Scientist: How does a nanobody grip a mostly helical site where glutamates and arginines, all comfortable in water, lie among small nonpolar side chains? The target is a TfoX N-terminal domain-containing protein from an Actinomycetes bacterium.

Target sequence: MAATVEELFEEVATRLVAEGAERGRMLRSEGLKAGGRFFAFAKGHELVVKLPATRVRELVDCGAGEPFRSGGRVMKEWVTLRPSSSGALTHYVAEAREFVL

Starting nanobody: DVQLVESGGGLVNPGGSLRLSCAASGRTSSIFIMGWFRQAPGKEREFVVAIFKYGTTYDAVSLEGRFTISRDNAKNTVYLQINSLRPEDTAVYYCASILRPRSSSILGPGSVDYWGQGTLVTVSS

Here is the predicted structure of the unmutated complex.
């Protein structure tokens, strides 16, 4: 059976921690931090990443992502994605890490 | 228990390429990471490249992308493609497996649960 997004995220997280990223607790999920700032977490089949607002809008407009909501508010610099491959997940997580460094 | 058997080592010229194989048997469904380490004479075993259960790969930055891992799931086999071989790549290459990821672990030799016996690669000077 295909891996869940959460399973793929754990692999990428393990790699990034080896490269100096940190783990942390975020919204009842294990997330990733760089320079003290959260940039990614996953649950089930959803990946949530922090990206520039214009990039978030692009992803939402083209149908790749959905707005991320916290406390009922749309968070302009966060987007929910459903990557179907390790490569797609790795790309988004790496992009998010670069944004917060 | 997991058994790992390497093959494909030998003598090669500088600038050449070599493909190593590592066949896994036993509890292979339990493997989270498979990969390659190497040990040059007088040095400690060092990480080269790894592939995770679901396909994520990771390679040592110092090797500048010359080392590529791939996998054939039907054969429970991983491959190490070594390109642009240099004399400093001379080493015994070890296949390695990790069954349980550790939350704070670095991909170092201490994290490895099972080793193969190694295959020697010699790059002529």

Colleague: Its contacts have to repay the cost of displacing that water. The structures and binding effects we discuss are all computed, not measured. Initially, binder F32 in CDR1 rests on target E11, while CDR2 residues, including F52, Y54 and Y58, lie along the target from A3 to E19. Each variant is compared with the reference, the best design so far.

Scientist: Would you classify the I33L and R102K variant as affinity-enhancing, affinity-reducing or neutral?

Colleague: Strongly affinity-enhancing in the predictions, so it becomes the reference. In CDR3, R102 has no stable contact, whereas K102 makes a backbone hydrogen bond with target R23. Position 33 in CDR1 has no lasting contact either way. Binder F32 and P101 gain packing against target E10, while binder T56 loses some contact with target E11 and its hydrogen bond to target S86. The loops may settle differently, but neither mutation can be credited alone.

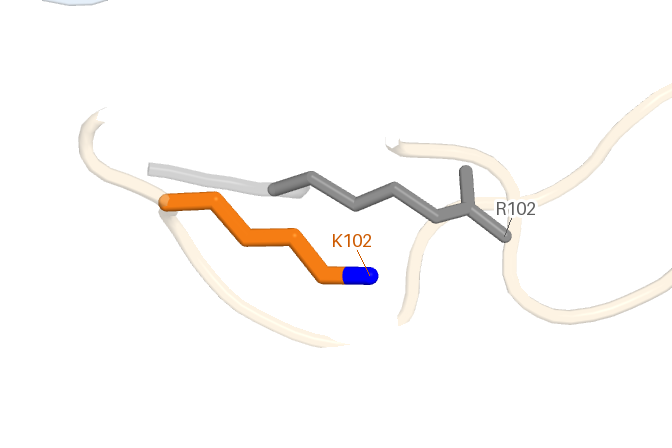
R102K, with no target residue near enough to draw; close-ups show old side chains in gray, new ones in orange and target residues in blue. Dashes in these pictures mark polar contacts in a single prediction; a bond that most other predictions lack is treated as absent in the text.

Scientist: Does Y58E impair binding?

Colleague: Yes, predicted binding is severely impaired, so Y58 stays. This CDR2 tyrosine lies against target R15, A18 and E19; with glutamate, the nanobody has no reliable placement. Losing the ring and bringing a negative charge near target E19 could both contribute.

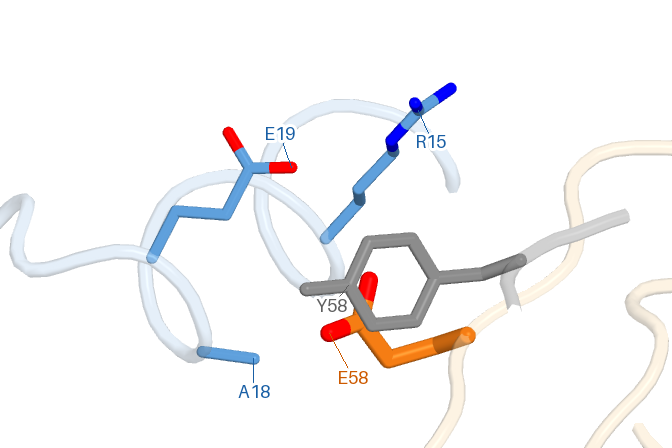
Y58E with target R15, A18 and E19.

Scientist: Imagine a variant differing from the reference only by S30N and S111A. How would its affinity compare?

Colleague: Higher predicted affinity, and both mutations carry forward. Neither position 30 in CDR1 nor 111 in CDR3 touches the target consistently, before or after, so the contacts don't explain the gain.

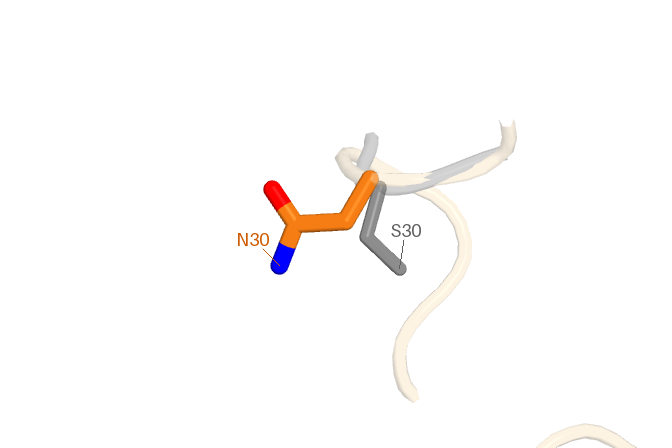
S30N, with no target residue near enough to draw.

Scientist: Do K102S and S105D together improve binding?

Colleague: No, they make computed binding much worse, and the reference stands. In CDR3, S102 lacks the backbone hydrogen bond to target R23, and D105 loses serine's faint contact with target V17 and A18. Binder T56 regains its original contacts. Both mutations make the loop more negative, which may suit this glutamate-rich site poorly, though their effects aren't separated.

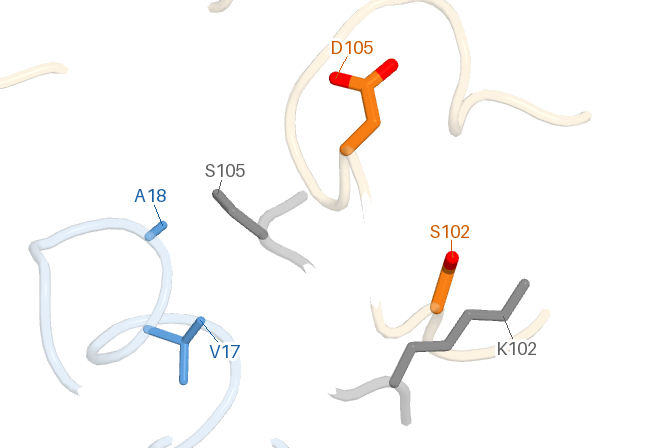
K102S and S105D with target V17 and A18.

Scientist: In which direction do F32Y and Y58W shift affinity?

Colleague: Downward; predicted affinity drops sharply, and neither is kept. Binder F32 sits against target E10, E11 and T14, which Y32 only grazes. W58 retains packing on target R15 and A18 and hydrogen-bonds to E19 instead of packing there. Elsewhere, T56 recovers its starting contacts, but binder Y54, P101 and K102 lose their holds on target L8, E10 and R23, respectively. Extra bulk at either position may unsettle the fit.

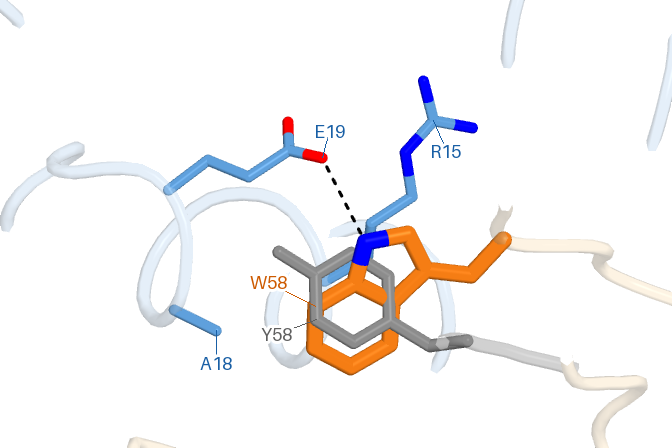
Y58W with target R15, A18 and E19.

Scientist: Does T56A make the nanobody a weaker binder?

Colleague: No, a stronger one by prediction, and it joins the reference. T56 in CDR2 hydrogen-bonds to target E11; alanine merely brushes target E11 and R15, while binder Y58 gains a hydrogen bond to target E19. A smaller side chain may let its neighbours seat better, outweighing a bond that has to compete with water.

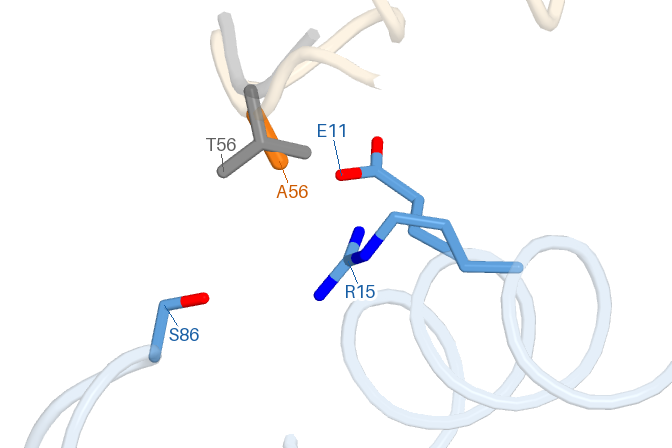
T56A with target E11, R15 and S86.

Scientist: How would you classify F52L with S104D: enhancing, reducing or neutral?

Colleague: Strongly affinity-reducing, as modelled, so both are dropped. F52 in CDR2 covers target E11, T14 and R15, while S104 in CDR3 just reaches target V17. The variant has no dependable binding arrangement. Leucine may be a poor substitute for a flat ring against the carbon stretches of those side chains, but the added charge could also matter.

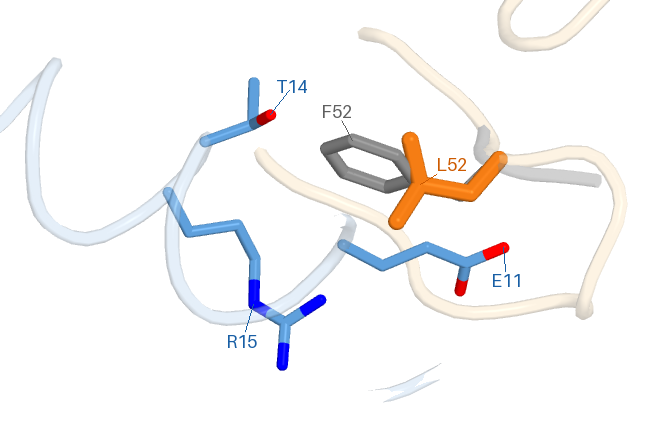
F52L, overlaid on the earlier design's pose, with target E11, T14 and R15.

Scientist: Do Y54L and T57V impair binding?

Colleague: Yes, the expected impairment is large, and the reference is unchanged. In CDR2, Y54 nestles against target A3, E7, L8 and E11, with a hydrogen bond to E7 and a backbone one to E11. T57 only skims target R15. The variant can't be placed with confidence. Losing tyrosine's ring and hydroxyl is a plausible cause, although T57V may contribute.

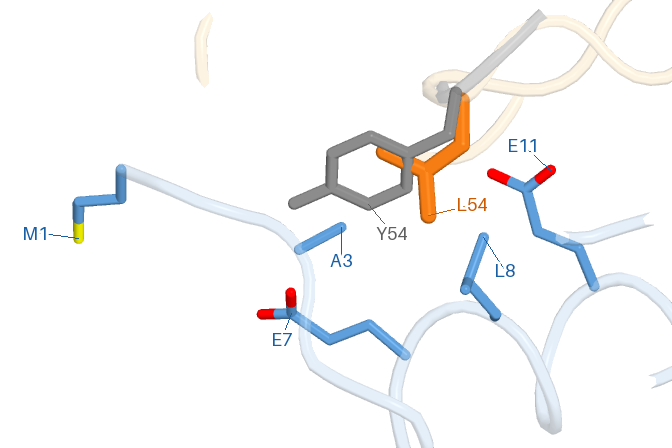
Y54L with target M1, A3, E7, L8 and E11.

Scientist: Suppose the only mutations are Y54H and L107F. How would affinity compare?

Colleague: Far lower than the reference in the predictions, so neither stays. H54 keeps the contacts with target A3, L8 and E11 but loses both packing and hydrogen bonding to E7. In CDR3, L107 meets target A18, and F107 reaches target T14 as well. Histidine may be too short to span the tyrosine's patch, or the larger F107 may fit poorly despite its added contact.

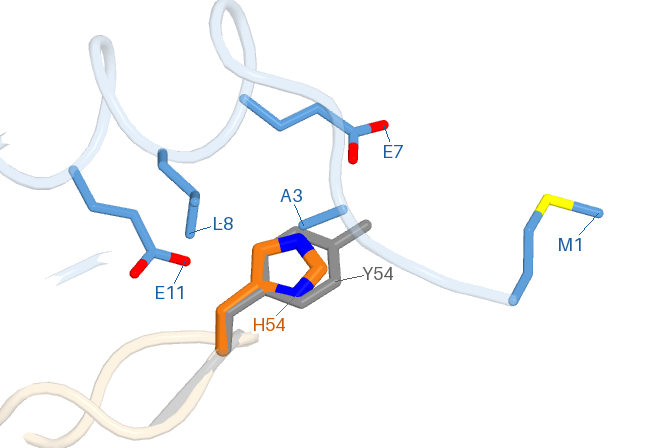
Y54H with target M1, A3, E7, L8 and E11.

Scientist: Does Y58N improve binding?

Colleague: No, modelled binding is much worse, and tyrosine remains. Its packing across target R15, A18 and E19 and its hydrogen bond to E19 disappear, leaving N58 without a steady partner. Binder Y54 also loses its bond to target E7. New contacts, from binder G55 to target E11 and binder V61 to target R15, don't compensate. A small polar group apparently can't replace the ring's broad surface.

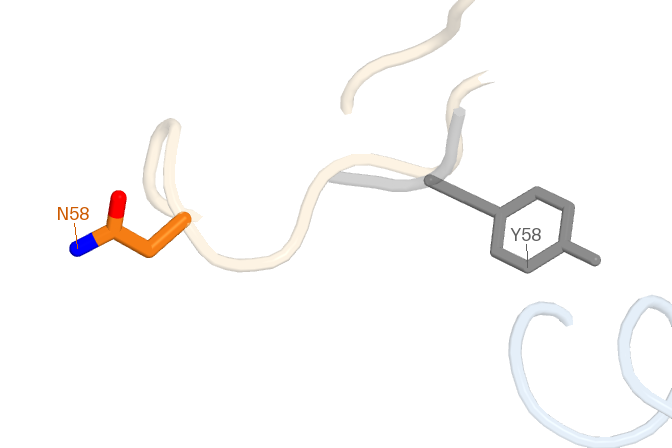
Y58N, with the old binder overlaid on the new pose and no target residue near enough to draw.

Scientist: Which way do F32V and S103K move affinity?

Colleague: Downward; a steep drop is predicted, and both are discarded. In the reference, F32 lies on target E10, E11 and T14, and CDR3's S103 lightly touches target V17 and R23. No convincing complex emerges for the variant. Valine may fall short of the helix, and lysine may be repelled by target R23.

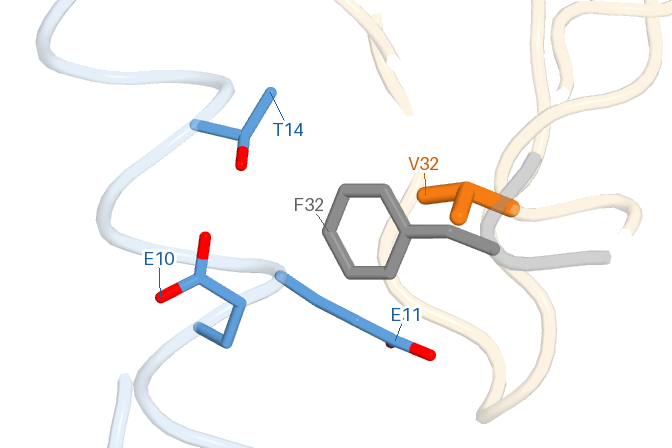
F32V with target E10, E11 and T14.

Scientist: Do F32I and S104A make it a weaker binder?

Colleague: Yes, far weaker by computation, so the reference holds. These replace the ring on target E10, E11 and T14 and a serine grazing target V17, and the variant's placement is too uncertain to assign contacts. Alongside the valine variant, this suggests hydrophobicity alone isn't enough at binder position 32, though neither isolates it.

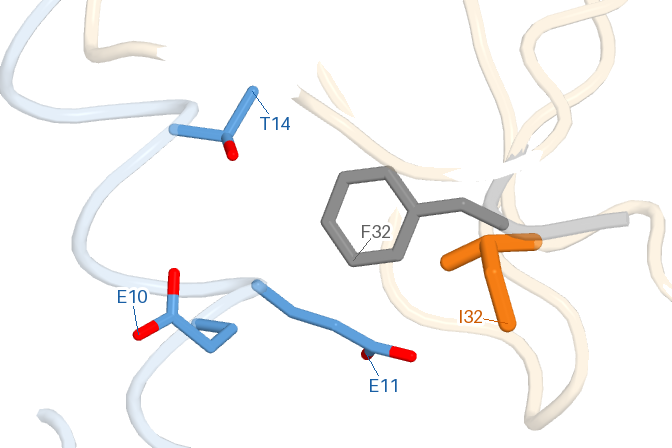
F32I, overlaid on the earlier design's pose, with target E10, E11 and T14.

Scientist: Is the P101D and S103I variant enhancing, reducing or neutral?

Colleague: Its predicted affinity is greatly reduced, and it isn't kept. In CDR3, P101 rests against target E10 and S103 skims target V17 and R23; the variant finds no trustworthy fit. Aspartate removes proline's backbone restraint and could repel target E10, while isoleucine may crowd the serine's place.

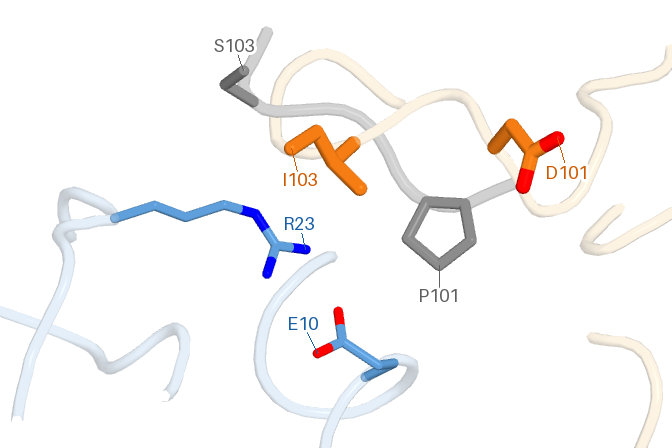
S103I and P101D, overlaid on the earlier design's pose, with target E10 and R23.

Scientist: Does F52L paired with S103D impair binding?

Colleague: Yes, heavily in the predictions, so neither carries forward. The ring on target E11, T14 and R15 goes, as does the serine near target V17 and R23, and the resulting pose is uncertain. Both F52L variants fare badly, which points toward the ring, but each also adds an aspartate to CDR3.

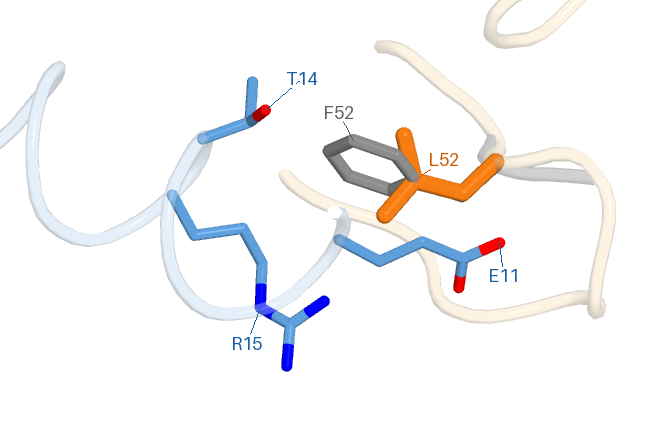
F52L, overlaid on the earlier design's pose, with target E11, T14 and R15.

Scientist: Imagine Y58L as the sole difference from the reference. How would affinity compare?

Colleague: Much lower, as computed, so Y58 is retained. Leucine still leans on target R15 but gives up target A18 and E19, including the hydrogen bond. With the glutamate and asparagine variants, this suggests the position needs tyrosine's reach and flat shape. The tryptophan variant hints that not every ring will do, though it also carries F32Y.

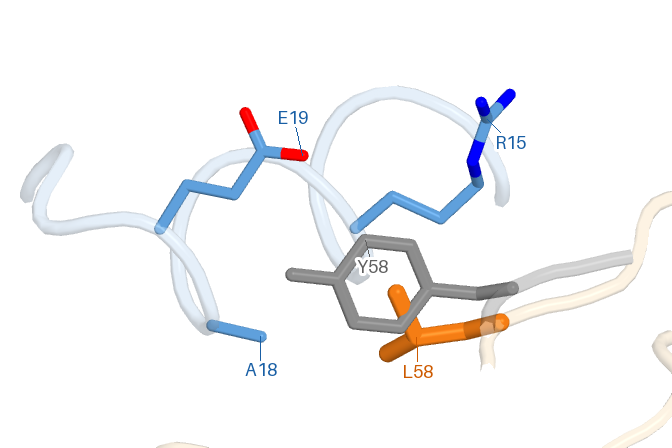
Y58L with target R15, A18 and E19.

Scientist: Do S105Y and I106F improve binding?

Colleague: No, expected binding is far worse, and the reference stays. In CDR3, S105 brushes target V17 and A18, but Y105 brushes only V17. I106 presses against target T14, whereas F106 has no persistent contact. One or both rings may be too bulky for this stretch of loop to lie against the helix.

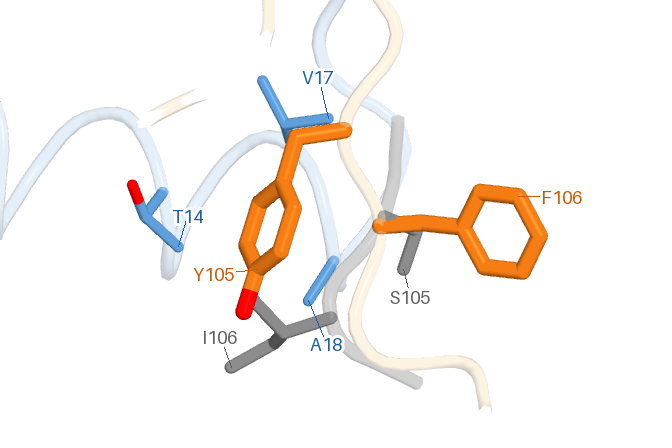
I106F and S105Y with target T14, V17 and A18.

Scientist: Which design comes out best overall?

Colleague: The one carrying S30N, I33L, T56A, R102K and S111A. It is predicted to bind far better than the starting nanobody, with a confidently modelled interface.

Final nanobody: DVQLVESGGGLVNPGGSLRLSCAASGRTSNIFLMGWFRQAPGKEREFVVAIFKYGATYDAVSLEGRFTISRDNAKNTVYLQINSLRPEDTAVYYCASILRPKSSSILGPGAVDYWGQGTLVTVSS

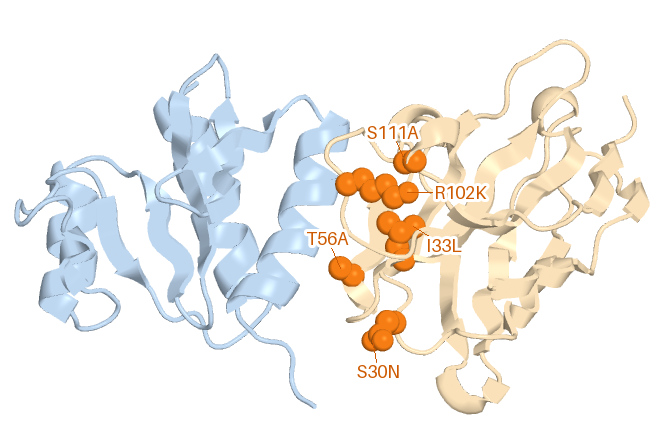
The whole final complex, with the target pale blue, the binder pale orange and side chains that differ from the start as orange spheres.

Scientist: So what does this target want from a binder?

Colleague: The predictions favor aromatic rings laid along its charged helix, with hydrogen bonds to its glutamates. The clearest case is binder Y58 on target R15, A18 and E19. They also favor tyrosine at binder position 54, reaching target E7, and phenylalanines at 32 and 52 around target E11 and T14, although that evidence comes from paired mutations. At binder position 56, small alanine is preferred to threonine.

Backbone hydrogen bonds link binder K53 to target E11 and binder K102 to target R23, while the nonpolar binder residues P101, I106 and L107 meet target E10, T14 and A18, respectively. The predictions favor preserving those contacts and avoiding smaller or aliphatic replacements for the rings. More tentatively, since these mutations never come alone, they disfavor enlarging the rings or adding aspartates or bulky side chains to CDR3.